Engineer: A lysine on one of the target's strands lies against both CDR1 and CDR3 of this nanobody. The target is a bacterial Ig-like domain-containing protein from Streptomyces.

Target sequence: MATASITVKANHTSVKARESVTLAGHAKDAKTGTKLVLQHMHNGKWTTLHANTTVKKGGVFKLTEKLRTKGTEHLRVSTSDGKTHSPTVTVKVH

Starting nanobody: QVQLQESGGGLVQAGGSLRLSCAASGSWYAVALLGWYRQAPGKQREFVAISWSTAMINAGSVKGRFTISRDNAKNTVYLQMNSLEPEDTAVYYCNVHSYKTRYWGQGTQVTVSA

Modelled complex:
């Protein structure tokens, strides 16, 4: 079965530089063990970061990332094949 | 090293309310991912609601009717279930996801009669 949709939220929408955010959510119709990757917007393009996770029993996932660069981060969670993406999560880093 | 015990299940008429509790013993963390899941007979265990820090997400099927909450001082997570429907009948499980480890409770039965 293919992942139908990904929902996600972050635990904080504003953090200090070098602090972490935890993203969690639900991957509808994903098999347990499906790999999910974190992406961020860089220079108008989505770039895949090293952070990743797998979908757990019940379709839930959790992923933590330290945000080092001040500014506005635009993040999303994507299947590794690139077919399904979450909505954008915005975190202000100050 | 975390043990979880759910309570508050039972038989309720459609339209009614129940509040589930999940008490944790041992160490747990304010930033842990806390969750409620359910499993009806013959179905896979499904996501109901998750909470971490101040964020939460509900499954679409229970949105607006169920609310997850926590009391960190009592190491307890709750599920307030309102406007219950017969389709909500299931065993409800508490889950704590801390670090790389997930801890499950034994489950509590919720039965919603027409």
């Amino acid at each position: 079965m293919a992942t139908a949709s990904i929902t996600v939220k972050a635990n904080h929408t504003s953090v200090k530089a070098r602090e972490s955010v935890t993203l969690a959510g639900h991957a509808k119709d994903a098999k347990t063990g499906t790999k999910l990757v974190l992406q961020h917007m860089h220079n108008g393009k989505w770039t895949t970061l090293h952070a990743n996770t797998t979908v757990k029993k019940g379709g839930v996932f959790k992923l933590t990332e330290k945000l080092r660069t001040k500014g506005t981060e635009h993040l999303r969670v994507s299947t590794s094949d690139g077919k399904t993406h979450s909505p954008t999560v915005t975190v202000k880093v100050h | 090293q975390v043990q979880l015990q759910e309570s508050g299940g039972g038989l309720v008429q459609a339209g009614g309310s129940l509040r589930l509790s999940c008490a944790a013993s041992g160490s747990w963390y304010a930033v842990a991912l806390l969750g409620w899941y359910r499993q009806a007979p013959g179905k896979q265990r499904e996501f109901v609601a998750i909470s971490w820090s101040t964020a939460m997400i509900n499954a679409g099927s229970v949105k607006g009717r169920f609310t997850i909450s926590r009391d960190n001082a009592k190491n307890t997570v709750y599920l307030q279930m309102n406007s219950l429907e017969p389709e909500d009948t299931a065993v409800y499980y508490c889950n704590v996801h801390s670090y790389k480890t997930r801890y499950w409770g034994q489950g509590t039965q919720v039965t919603v009669s027409a």

Analyst: That lysine is K62, numbering sequentially along each chain rather than by an antibody scheme. Every structure and binding effect here is computed, not measured. Each variant builds on the reference, the best design so far.

Engineer: Binder I50, in CDR2, rests on target G25 and V60. Does binding rise after I50→N?

Analyst: No, predicted binding falls sharply, and no reliable pose emerges. A polar amide probably suits that nonpolar patch poorly.

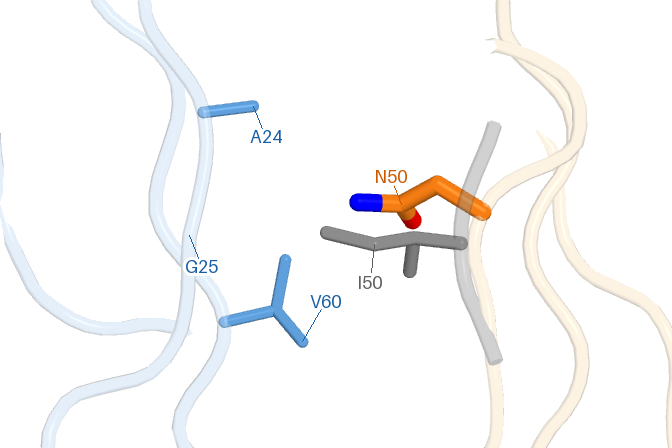
I50→N overlaid on the reference pose near target G25 and V60, with the old side chain gray, the new orange and target residues blue. Throughout, dashed lines are the polar contacts of just the one model drawn; the description keeps to bonds found in a majority of the models.

Engineer: Binder A55 in CDR2 grazes target A10 and N11, while H97 in CDR3 leans on target K62. Any binding penalty from A55→Q/H97→E?

Analyst: None; it's a predicted bonus, and this becomes the reference. Q55 packs against N11, and E97 brushes target K56 and K62. Longer reach or complementary charge could be helping, but the two edits can't be separated here.

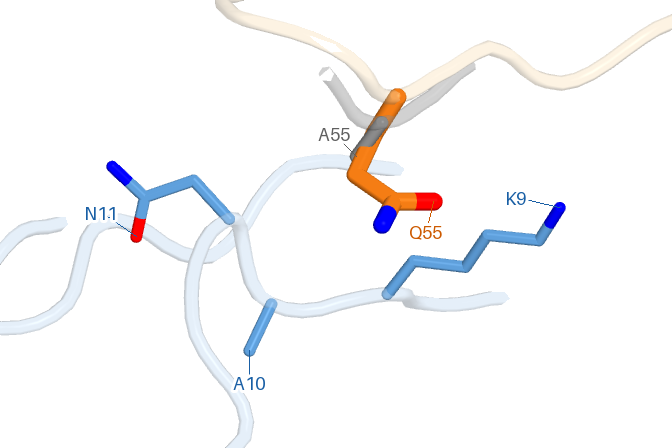
A55→Q beside target K9, A10 and N11.

Engineer: Binder L33, in CDR1, touches target K62. Is L33→Y a stronger binder, a weaker one, or no change?

Analyst: A much weaker one, by prediction. The complex has no dependable pose, perhaps because the ring is too bulky for leucine's space.

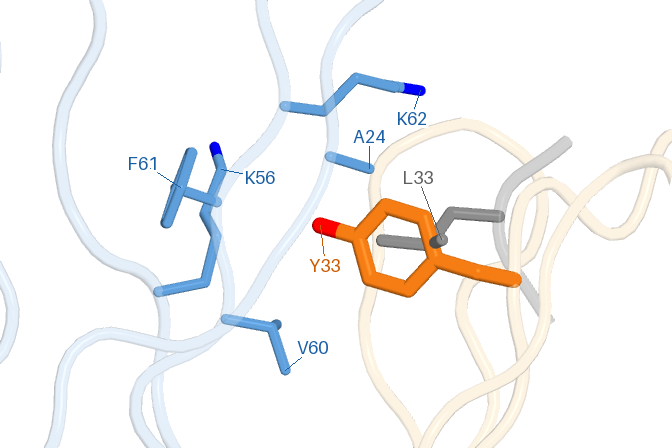
L33→Y near target A24, V60 and K62.

Engineer: Binder S53, in CDR2, sits against target N11. Would swapping in S53→A be an upgrade?

Analyst: No, a large predicted downgrade, with the binding mode left uncertain. The lost hydroxyl may matter beside the asparagine's amide.

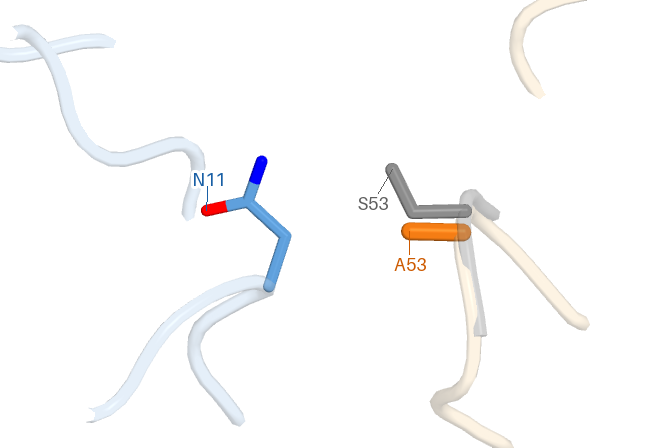
S53→A next to target N11.

Engineer: Binder Q55 also meets target N11. If the reference acquires Q55→V, which way does binding move?

Analyst: Far downward, most likely. No convincing complex is predicted. Valine is shorter and branches near the backbone, which may fit badly here.

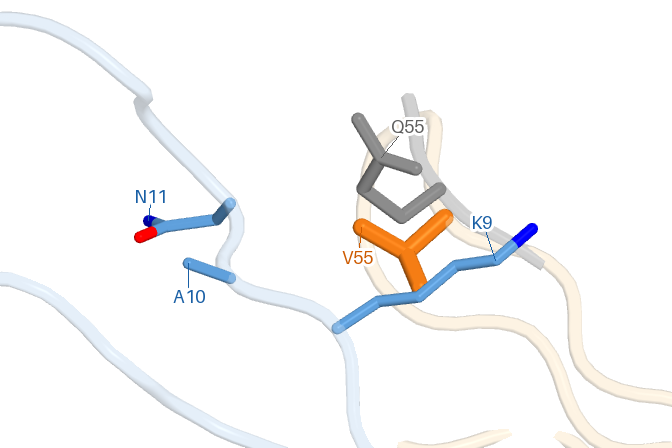
Q55→V near target K9, A10 and N11.

Engineer: In CDR2, binder M56 hydrogen-bonds through its backbone to target K9, and I57 lies on target V8 and K9. Is M56→D/I57→S likely to make the binder stickier?

Analyst: No, it's expected to be far less sticky, and its placement is unresolved. Losing nonpolar bulk along that strand is a plausible cause, though either edit could be responsible.

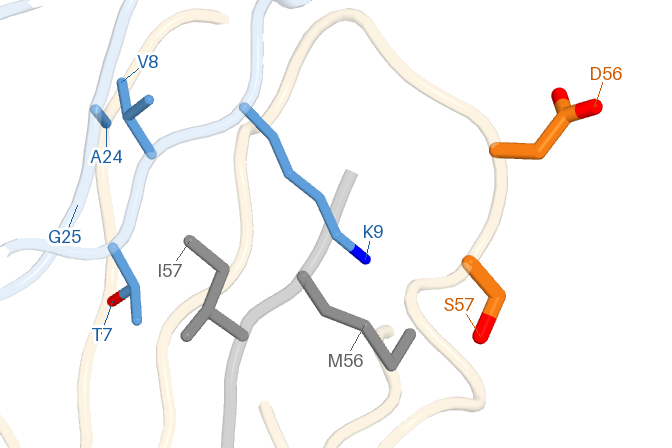
M56→D/I57→S overlaid on the reference pose along target T7, V8 and K9.

Engineer: Back to binder S53, against target N11. Does binding rise with S53→G?

Analyst: No, it drops steeply in the prediction, with no trustworthy pose. Glycine and alanine both lack the hydroxyl, which suggests that smallness alone isn't enough.

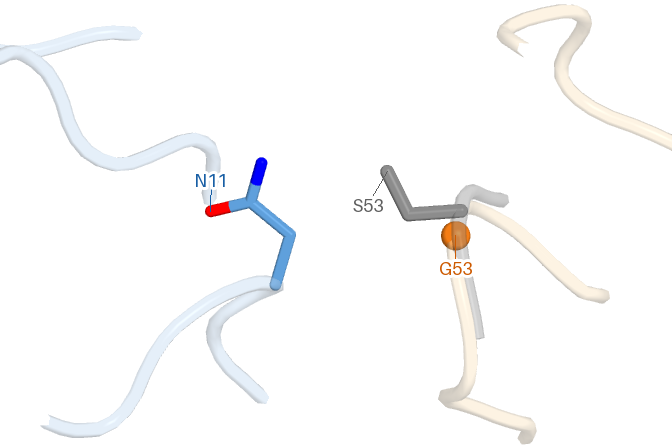
S53→G beside target N11.

Engineer: Any penalty from Q55→T, where the binder's glutamine packs against target N11?

Analyst: Yes, a heavy predicted penalty, and no settled pose. Threonine is polar but branched like valine, so shape may be the trouble. The unbranched alanine of the starting design does allow a pose.

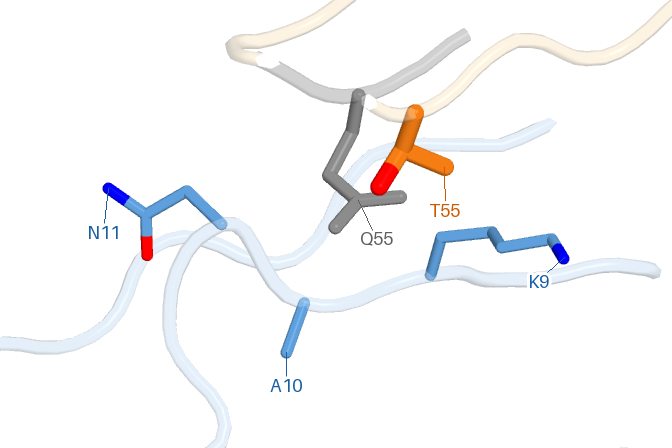
Q55→T near target K9, A10 and N11.

Engineer: Binder L33 contacts target K62, and Q55 contacts target N11. Where does L33→F/Q55→Y belong: stronger, weaker or unchanged?

Analyst: Predicted far weaker, without a credible pose. Crowding at 33 would fit the tyrosine result there, but the second ring could also contribute.

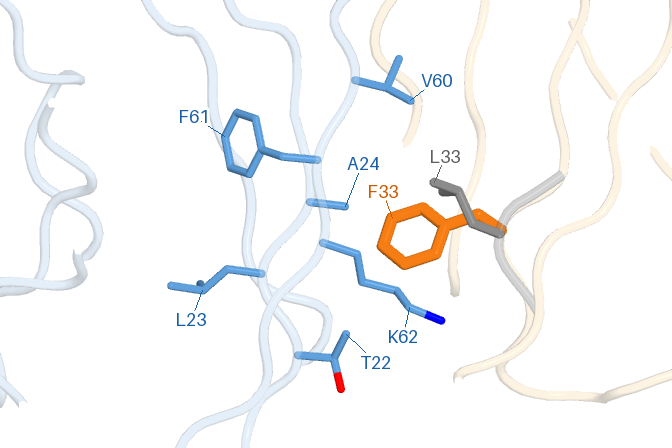
L33→F overlaid on the reference pose near target A24, V60 and K62.

Engineer: Binder V31, in CDR1, has no steady contact with the target. Suppose it takes V31→D. An upgrade?

Analyst: Yes, a large predicted upgrade, and the new reference. D31 packs against target T22 and hydrogen-bonds to it, and its backbone bonds to target K62. Binder S53 gains a hydrogen bond to target N11, while binder R102 loses one to the backbone of target K57. The carboxylate probably anchors CDR1 by accepting a bond from the threonine hydroxyl.

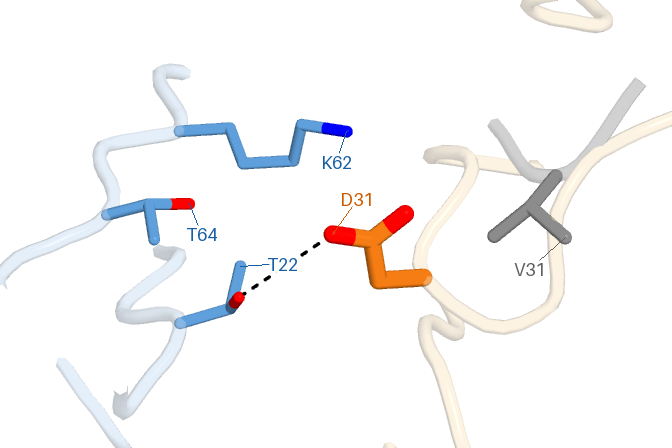
V31→D near target T22, K62 and T64, with the old binder overlaid on the new pose.

Engineer: Binder W52, in CDR2, covers target K9, T22 and A24 and hydrogen-bonds to T22's backbone. Which direction would W52→I move binding?

Analyst: Well downward, by prediction. I52 touches target N11, T22 and A24, but gives up K9 and the hydrogen bond. Binder D31 loses T22 and binder Y37 loses target G58, and new contacts from S53, Q55 and I57 don't compensate. Tryptophan's broad ring and NH donor both seem useful.

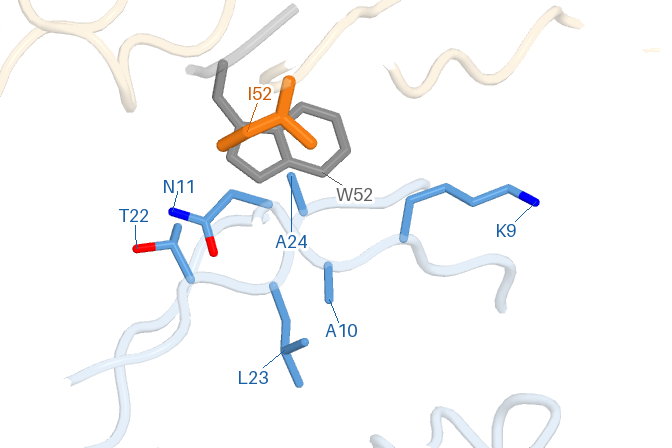
W52→I among target K9, N11, T22 and A24.

Engineer: In the current reference, binder E97 forms a salt bridge with target K62. Would E97→A be stickier?

Analyst: No, likely far less sticky. A97 makes no lasting contact. Binder D31 also stops packing on target T22, and binder S53 and Q55 lose hydrogen bonds to target N11 and A10. The charge pair appears to steady the wider interface.

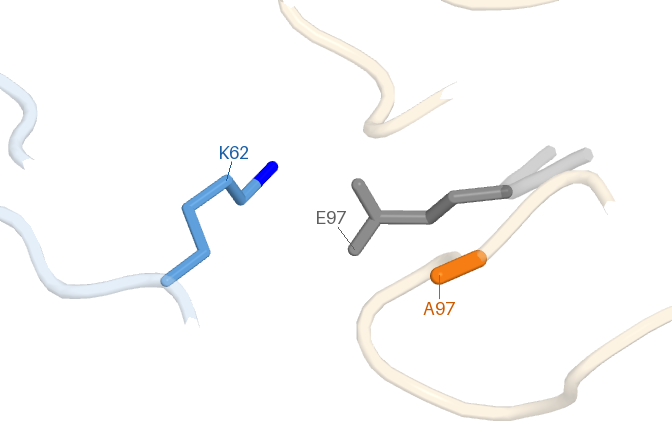
E97→A facing target K62.

Engineer: Binder Q55 bonds to the backbone of target A10 and touches N11, while I57 rests on target V8 and K9. Does binding rise after Q55→A/I57→Y?

Analyst: No, computed binding falls a long way. A55 keeps N11 but loses the bond, Y57 meets target T7 instead of V8 and K9, and binder S53 loses its bond to N11. Either edit might loosen CDR2's hold.

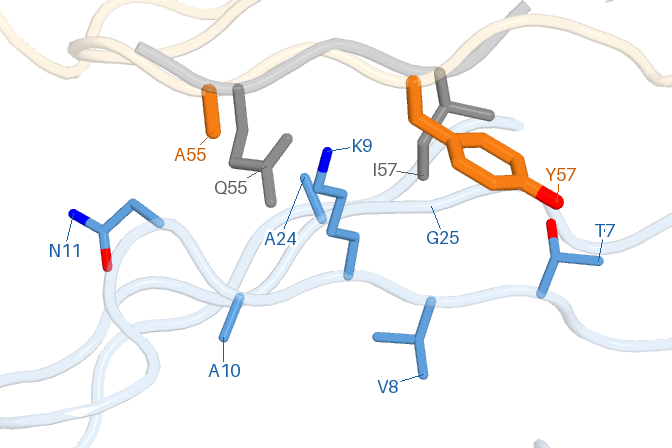
Q55→A/I57→Y along target T7 through N11.

Engineer: With binder I57 on target V8 and K9, and E97 paired with target K62, is there a penalty for I57→V/E97→S?

Analyst: Yes, a large one is predicted, and the pose becomes unreliable. Removing the charge could be enough, judging by E97→A, so valine's own effect is unclear.

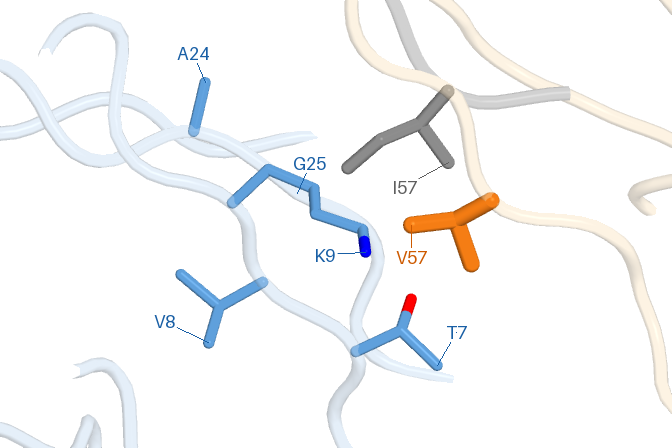
I57→V near target V8 and K9.

Engineer: Binder I50 lies on target G25 and V60, and I57 on target V8 and K9. Sort I50→F/I57→V: stronger, weaker or no change?

Analyst: Much weaker in the model, with no clear docking position. Phenylalanine may overfill its space, or valine may underfill its own; neither is tested alone.

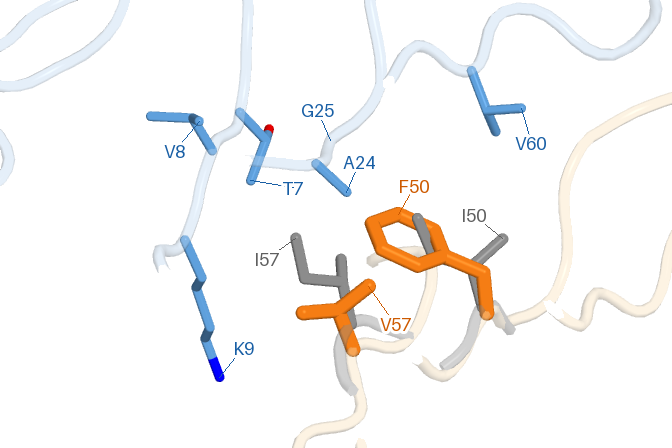
I50→F/I57→V overlaid on the reference pose near target V8, K9, G25 and V60.

Engineer: Binder D31 packs on and bonds to target T22, and its backbone bonds to target K62. Would D31→L be an upgrade?

Analyst: No, a major predicted downgrade. L31 keeps only the backbone bond. Binder S53 loses target N11, and Q55 its bond to target A10. Binder E97 gains packing on target K56 and R102 regains its bond to target K57, without making up the loss. Since valine also fares worse, this position seems to favor a polar partner for T22.

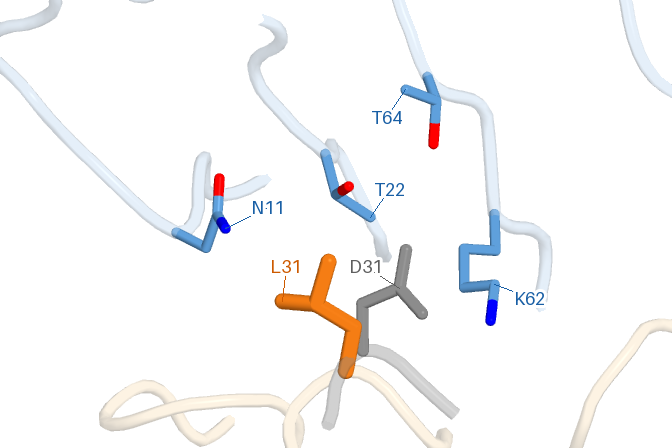
D31→L near target T22, K62 and T64.

Engineer: Which design comes out best overall?

Analyst: The one carrying V31→D/A55→Q/H97→E. Its predicted binding is far better than the start's, and its interface is modelled with confidence.

Final nanobody: QVQLQESGGGLVQAGGSLRLSCAASGSWYADALLGWYRQAPGKQREFVAISWSTQMINAGSVKGRFTISRDNAKNTVYLQMNSLEPEDTAVYYCNVESYKTRYWGQGTQVTVSA

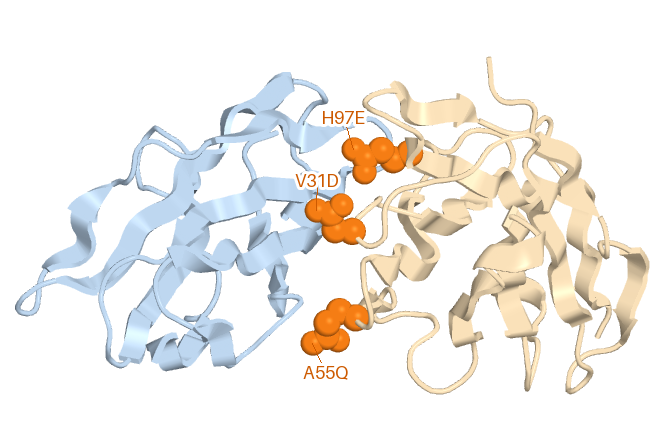
The final complex, with the target pale blue, the binder pale orange and side chains changed from the start as orange spheres.

Engineer: So what does this target want from a binder?

Analyst: The predictions favor acidic side chains at binder 31 and 97, hydrogen-bonding to target T22 and pairing with target K62. In CDR2 they favor tryptophan at 52 across target K9, T22 and A24, serine's hydroxyl at 53 for target N11, and glutamine at 55 reaching the backbone of target A10.

Medium-sized aliphatic residues suit the nonpolar contacts: binder L33 and I50 around target V60, and I57 on target V8 and K9, though 57 is only edited alongside other positions. Framework Y37 and F47 also cover V60, but go untested.

The predictions argue against an aromatic ring at 33, asparagine at 50, shrinking 52 or 53, short branched residues at 55, and giving up either acid.